User: A phenylalanine on a helix of MntR, a bacterial transcriptional regulator, lies among leucines and charged side chains. What does a minibinder need to cover this site?

Target: MVNIGKKVTASKEDYLKAIWSLSERHTETAQEAGTNDLSALLGVSPPAVSKMLKQMEQQALIAHTPYRGVSLTKKGRQVALKIVRRHRLLECFLVEVLKYDLHEAHDESERLEHHISHRFEEQIDALLGHPDRCPHGSPIPNRNGDFRSGSLR

Starting binder: MSEPEKRFIELAKNDPEEAGEIFRELAKNGMKEAALVFLELFAQYLEGEPYEVFKKVKEEIKSSQ

Structure prediction before any mutation:
């Protein structure tokens, strides 16, 4: 049985990022993420998606919305946007300091985002000059998970 | 040379332990060989104590699992 307060795993962080992408990234009005859309986006079977979402609901990371699918709780959104911020900062660092190409930077960032420390994150933010956007042009959310007004997410 | 690269080299000169810690964390998280390559590369801009710190960090990473 999973205990309340257990650390969010890398797999759950990937799900939270995907739910954010489907439900909040492109709209100012929150929408629900459908399980079939999550299955397609994550490359995971629908039964596996359903099992993971049940666990994440038990951890209060998501909420089930009858007839529609799932949405992020405040807790889940905070985790999702922390990971989005790490991903986008890591891409900048790998490209601009370590000279990775964009594709390599994306792949490494997908792995590293789950494991780097808060200290590491703050260091690369400072070295990069507190960048507003990643190399792909996507805005980097601030430490509180906020985007600049009017920015595409 | 980009501004972030210049800032990193300046950090390595002024606080080499902090700069070295960036590479320790990369190595710990599956980028050991990349960390070693970049430690060697950036060490070329260093001398004296900062250079010795980067050399020490490189040896520590080489000997770690």
């Amino acid at each position: 049985m999973v205990n309340i307060g257990k650390k969010v795993t890398a797999s759950k962080e990937d799900y939270l990022k995907a739910i954010w992408s489907l439900s909040e990234r492109h709209t100012e009005t929150a929408q629900e993420a459908g399980t079939n859309d999550l299955s397609a986006l994550l490359g995971v079977s629908p039964p596996a998606v359903s099992k993971m979402l049940k666990q994440m609901e038990q951890q209060a990371l998501i909420a089930h919305t009858p007839y529609r699918g799932v949405s992020l709780t405040k807790k889940g959104r905070q985790v999702a946007l922390k990971i989005v911020r790490r991903h986008r900062l890591l891409e900048c660092f790998l490209v601009e300091v370590l000279k990775y190409d964009l594709h390599e930077a994306h792949d490494e960032s997908e792995r590293l985002e789950h494991h780097i420390s808060h200290r590491f994150e703050e260091q690369i933010d400072a070295l990069l000059g507190h960048p507003d956007r990643c190399p792909h042009g996507s805005p980097i959310p601030n430490r509180n998970g906020d985007f600049r007004s009017g920015s595409l997410r | 040379m980009s501004e972030p690269e210049k800032r990193f080299i300046e950090l390595a000169k002024n606080d080499p332990e902090e700069a070295g810690e960036i590479f320790r964390e990369l190595a710990k998280n599956g980028m050991k060989e990349a960390a070693l390559v970049f430690l060697e590369l950036f060490a070329q801009y260093l001398e004296g104590e900062p250079y010795e710190v980067f050399k020490k960090v490189k040896e520590e990473i080489k000997s770690s699992q």

Advisor: That residue is the target's Phe120. Every structure and binding effect here is computed, with nothing measured. Residues numbered up to 65 below are the binder's, and higher ones are MntR's. Each variant is compared with the template, the best design so far.

User: Glu5 forms a salt bridge with Lys99 and touches Val97, while Phe8 rests on Leu127. What does Glu5Gln/Phe8Met do?

Advisor: Predicted affinity rises sharply, and this becomes the template. Gln5 trades the salt bridge for a hydrogen bond to Val97's backbone, and Met8 keeps Leu127. Leu26 now reaches Phe93 and Met31 reaches Leu94, suggesting closer seating, though neither substitution can be credited alone.

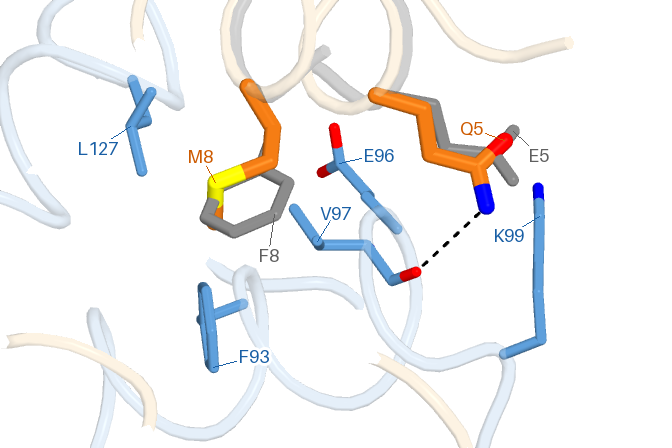
Glu5Gln/Phe8Met near Val97, Lys99 and Leu127, with old side chains gray, new ones orange and target residues blue. Dashes in these pictures mark polar contacts in a single prediction; the text follows the consensus of the predictions, so the two can differ.

User: And Arg7Tyr/Gly30Asp? Arg7 lies against Leu127 and hydrogen-bonds to its backbone; Gly30 grazes Arg111.

Advisor: The pair is expected to hurt badly, leaving no reliable pose. Tyrosine may miss arginine's backbone bond, or the loop may need glycine's flexibility.

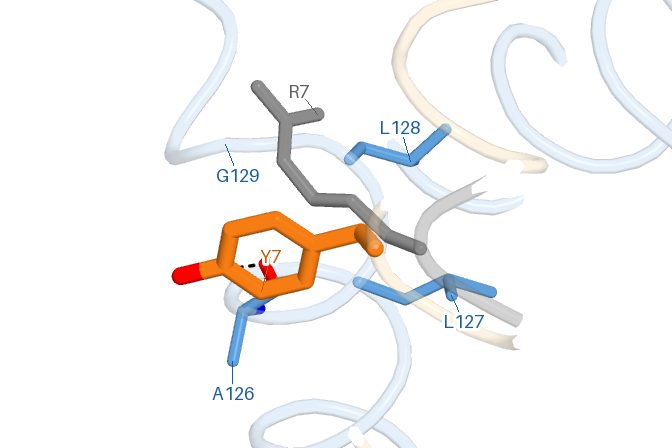
Arg7Tyr beside Leu127 and Leu128.

User: Pro4 sits against Glu96 and Leu128. Asn29 touches Leu112 and makes a backbone hydrogen bond to Arg111. How about Pro4Phe/Asn29Met?

Advisor: It is predicted to destabilize the complex severely, and the binder's placement becomes uncertain. A phenyl ring may crowd position 4, but Met29 could also be responsible.

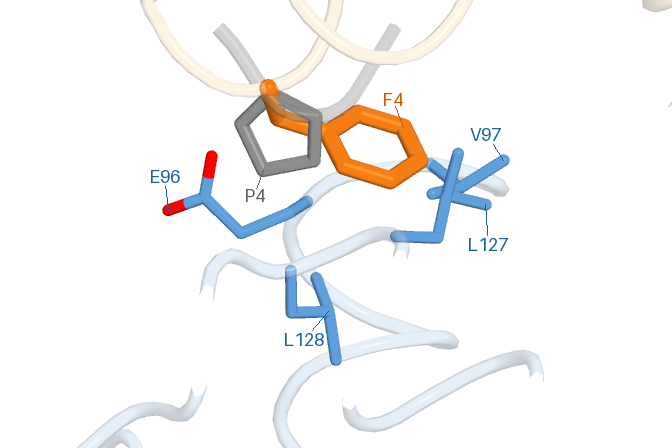
Pro4Phe beside Glu96 and Leu128.

User: What about Glu21Thr/Met31Trp? Glu21 only brushes Arg119, whereas Met31 nestles among Leu94, Tyr100 and Leu112.

Advisor: The predicted effect is strongly negative, with no dependable pose. Rigid tryptophan may not fit where flexible methionine does.

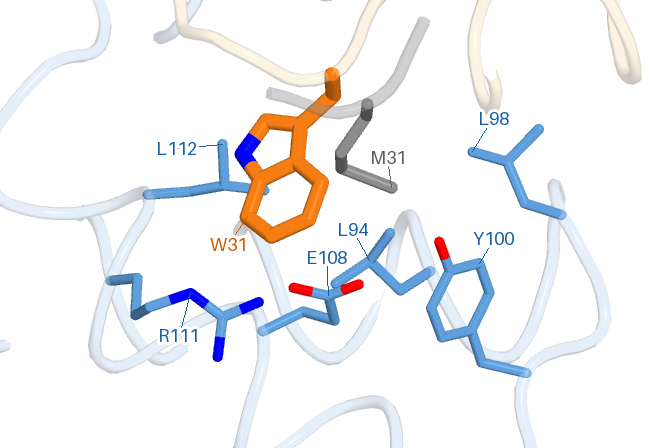
Met31Trp among Leu94, Tyr100 and Leu112.

User: And Glu21Gln/Met31Gln, replacing those same two residues?

Advisor: This also underperforms badly in silico and finds no convincing placement. Glutamine is close to methionine in size but polar, so the pocket may need both fit and hydrophobicity. However, both variants also remove Glu21's charge.

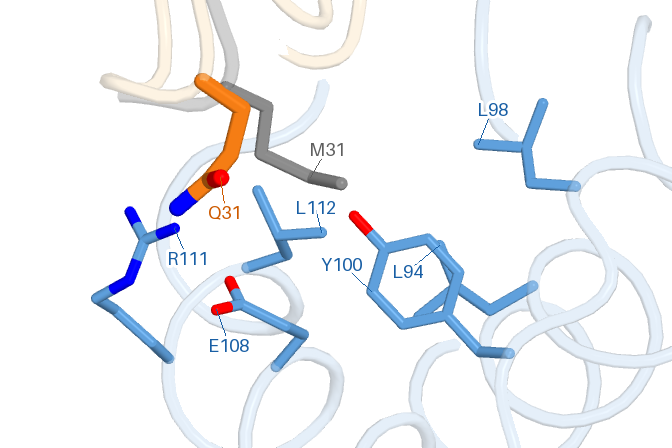
Met31Gln, overlaid on the template's pose, near Leu94, Tyr100 and Leu112.

User: Pro4Leu/Gln5Glu changes the proline against Glu96 and Leu128, and the glutamine bonded to Val97's backbone. What happens?

Advisor: Predicted affinity falls steeply, and no pose is trustworthy. Glutamate cannot donate glutamine's hydrogen bond, but the starting design docks with Glu5, so Leu4 is suspect too.

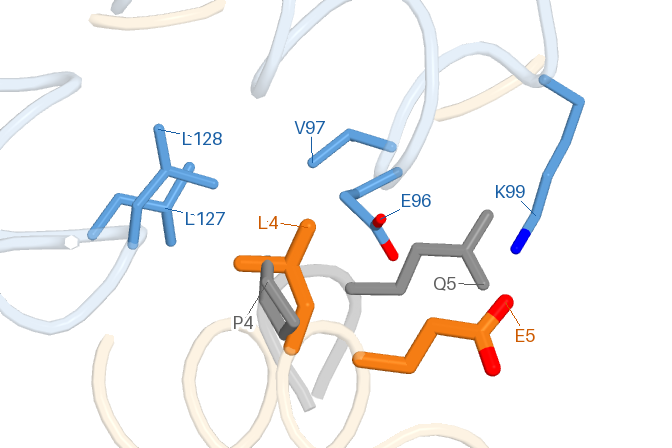
Pro4Leu/Gln5Glu near Glu96, Val97, Lys99 and Leu128.

User: Suppose that proline substitution comes with a change to Phe38, which contacts Leu98: Pro4Leu/Phe38Ile?

Advisor: The effect is predicted to be very negative, again without a settled pose. This fits a dislike of bulk at position 4, although isoleucine might also cover Leu98 poorly.

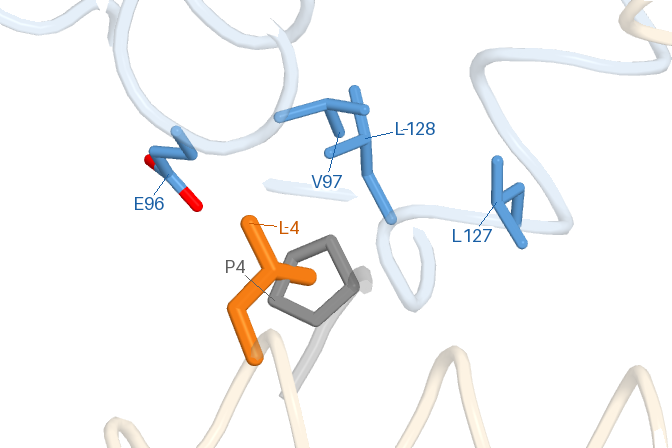
Pro4Leu beside Glu96 and Leu128.

User: Ser2 hydrogen-bonds to Glu96's backbone, and Leu26 lies on Phe93 and Phe120. How does Ser2Tyr/Leu26Ile fare?

Advisor: It underperforms heavily in silico, and its docking is unresolved. Isoleucine branches nearer the backbone and may meet the rings awkwardly, while tyrosine probably cannot reproduce serine's short bond.

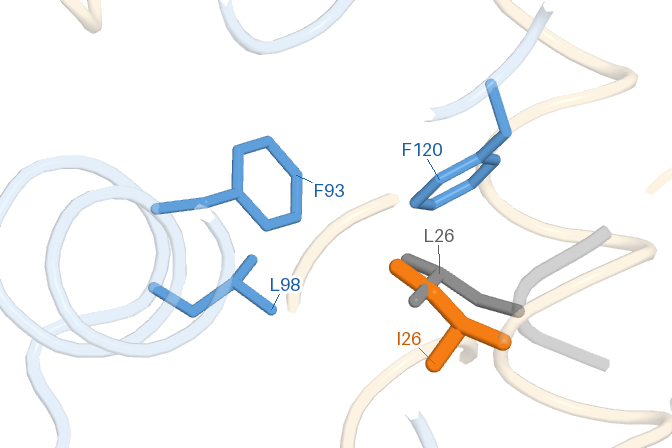
Leu26Ile beside Phe93 and Phe120.

User: What of Arg7Lys/Glu25Arg? Arg7 bonds to Leu127's backbone; Glu25 bonds to Ser117 and leans on Phe120.

Advisor: It is expected to hurt greatly, and no credible pose emerges. Arg25 would replace a hydrogen-bond acceptor with a positive charge near Arg119, a plausible cause, though Lys7 may contribute.

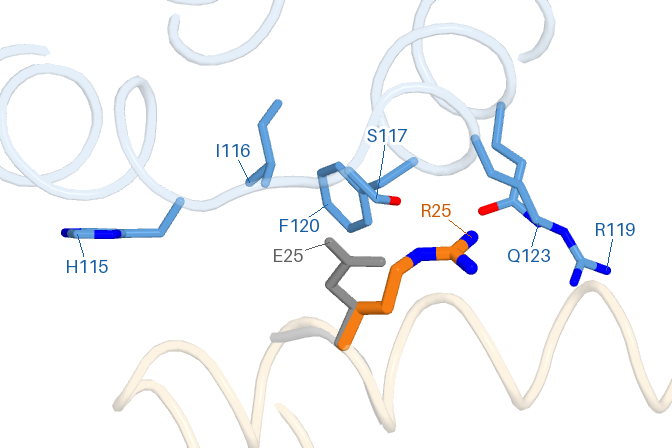
Glu25Arg, overlaid on the template's pose, near Ser117, Arg119 and Phe120.

User: Glu18 pairs with Arg119 and hydrogen-bonds to Gln123, and Phe38 touches Leu98. What does Glu18Asp/Phe38Leu give?

Advisor: A large fall in predicted affinity. Yet Asp18 keeps both partners and adds a backbone bond to Gln123, while Leu38 still meets Leu98. The contacts don't explain the loss.

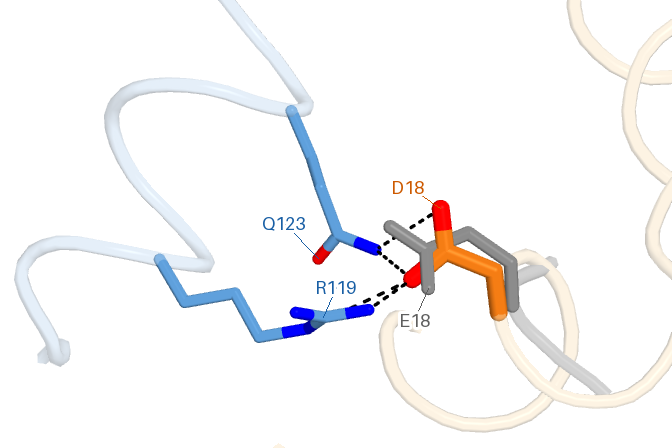
Glu18Asp beside Arg119 and Gln123.

User: And Pro4Gly/Glu18Val, replacing the proline on Glu96 and Leu128 and the glutamate linked to Arg119 and Gln123?

Advisor: This is predicted to stabilize the complex and becomes the template. Gly4 scarcely touches the target, and Val18 rests on Gln123 without a salt bridge. Arg7 loses its backbone bond but reaches Leu128, Gln5 reaches Lys99, and Met8 reaches Val97. Removing proline's ring may let the first helix settle, though Val18 could share the credit.

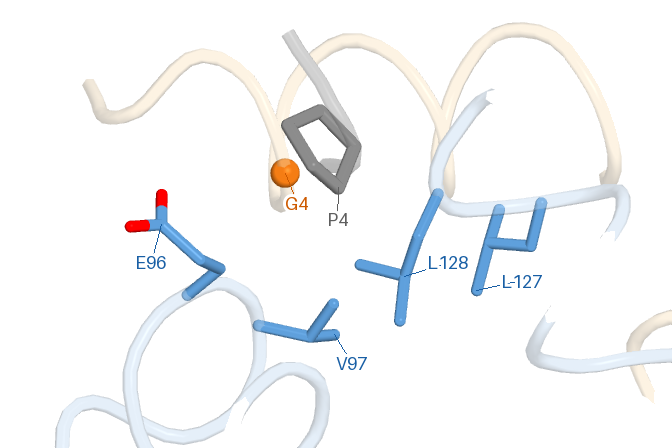
Pro4Gly near Glu96, Val97 and Leu128.

User: Arg7 now lies on Leu127 and Leu128, and Asn29 still meets Arg111 and Leu112. What about Arg7Gln/Asn29Tyr?

Advisor: Predicted affinity is essentially unchanged, so the template stays. Tyr29 keeps asparagine's contacts, adds Ile116 and Phe120, and bonds to Ser117's backbone. Glu25 loses its bond there, Gln7 loses Leu127, and Val18 and Glu21 let go of Gln123. Gains and losses may cancel.

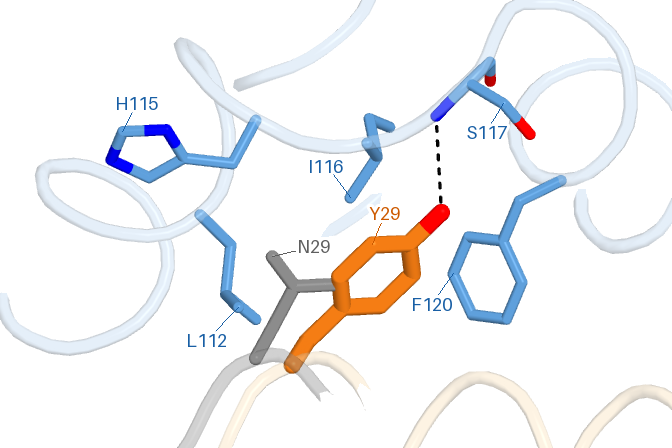
Asn29Tyr near Leu112, Ile116, Ser117 and Phe120.

User: How does Gln5Ala/Asn29Lys do? Gln5 holds Val97 and Lys99, and Asn29 adjoins Arg111 and Leu112.

Advisor: It is predicted to destabilize the complex greatly, leaving the binding mode unclear. Alanine lacks glutamine's hydrogen-bonding amide, and Arg111 may repel lysine.

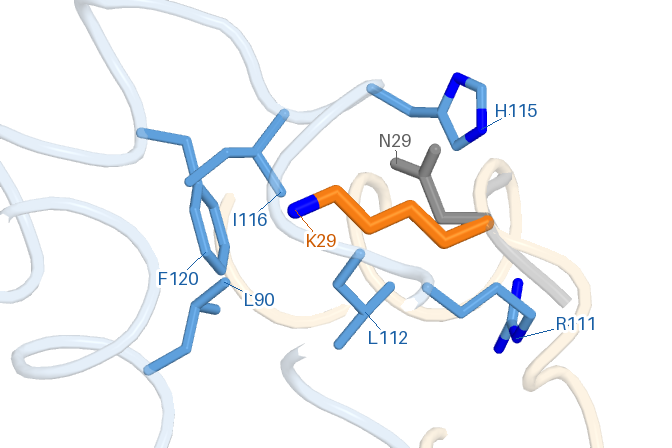
Asn29Lys, overlaid on the template's pose, near Arg111 and Leu112.

User: Met8 touches Phe93, Val97 and Leu127. What if it changes along with that asparagine, in Met8Arg/Asn29Leu?

Advisor: The variant does far worse in silico, with no reliable docking. Arg8 would push a charge into a hydrophobic patch, probably at a cost. Leu29's share is unknown.

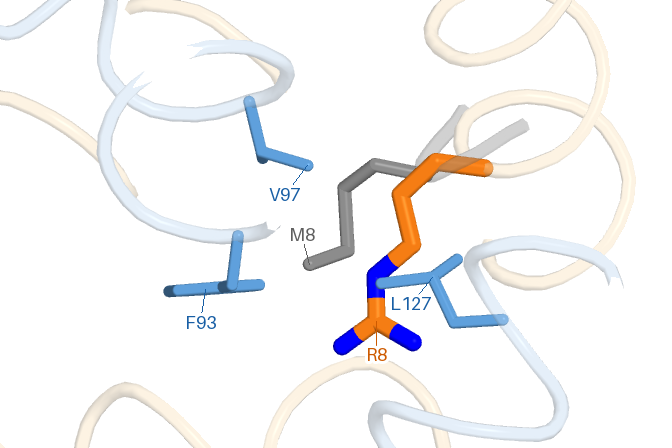
Met8Arg, overlaid on the template's pose, near Phe93, Val97 and Leu127.

User: And Val18Ile/Ile22Thr? Val18 touches Gln123, and Ile22 spans Phe93, Phe120 and Gln123.

Advisor: The predicted effect is strongly negative. Ile18 keeps Gln123, but Thr22 retains only the two rings, and Glu21 loses its bond to Gln123. Smaller, polar threonine likely covers this surface less well.

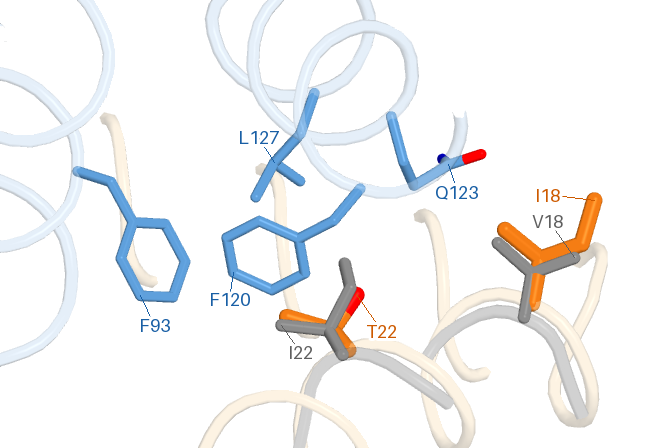
Val18Ile/Ile22Thr near Phe93, Phe120 and Gln123.

User: Gln5 and Glu25 hydrogen-bond to the backbones of Val97 and Ser117, respectively. What does Gln5Met/Glu25Leu do?

Advisor: It is expected to hurt substantially. Met5 still touches Val97 and Lys99 and gains a main-chain bond with Glu96, and Leu25 touches Phe120. But both original bonds vanish, Ile22 leaves Phe120, and Val18 and Glu21 leave Gln123. The polar groups may hold the helices in register.

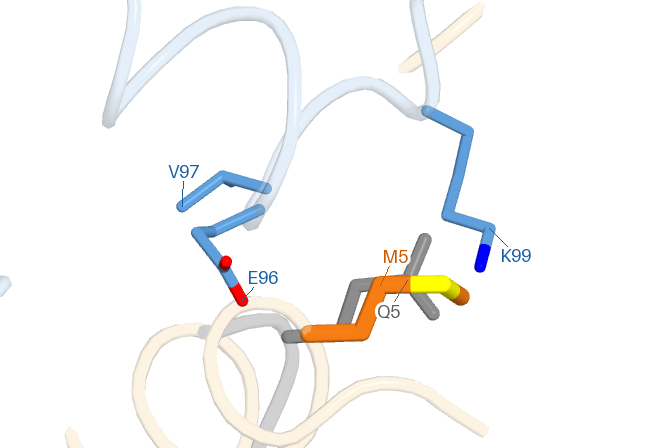
Gln5Met near Glu96, Val97 and Lys99.

User: Which design is best overall, and what does this target want?

Advisor: The best carries Pro4Gly/Glu5Gln/Phe8Met/Glu18Val. Its modelled interface is confident, and its predicted affinity is far above the starting design's.

Final binder: MSEGQKRMIELAKNDPEVAGEIFRELAKNGMKEAALVFLELFAQYLEGEPYEVFKKVKEEIKSSQ

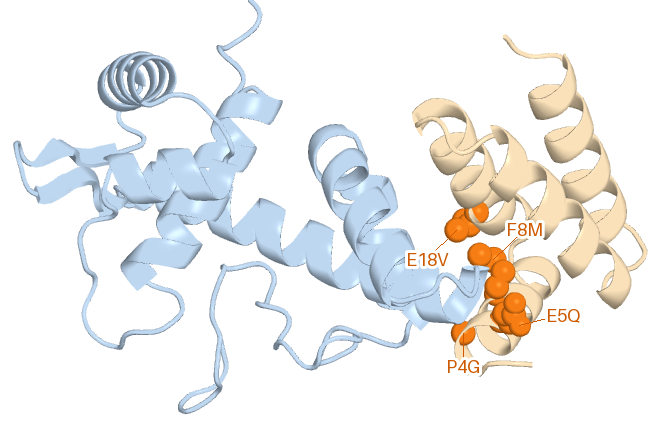
The final complex, with MntR pale blue, the binder pale orange and side chains that differ from the start as orange spheres.

The predictions favor a hydrophobic center: Met8 on Phe93, Val97 and Leu127, Ile22 and Leu26 on Phe93 and Phe120, Met31 among Leu94, Tyr100 and Leu112, and Phe38 on Leu98. Around it, they favor hydrogen bonds to the target's backbone, from Ser2 to Glu96, Gln5 to Val97 and Glu25 to Ser117. Glu21 pairs with Arg119, valine suffices at 18, and position 29 can accommodate asparagine or tyrosine.

They disfavor bulk at 4, charge or polarity in the center, tryptophan at 31, and losing the polar groups at 5 and 25. Because every substitution comes paired with another, these preferences remain inferences.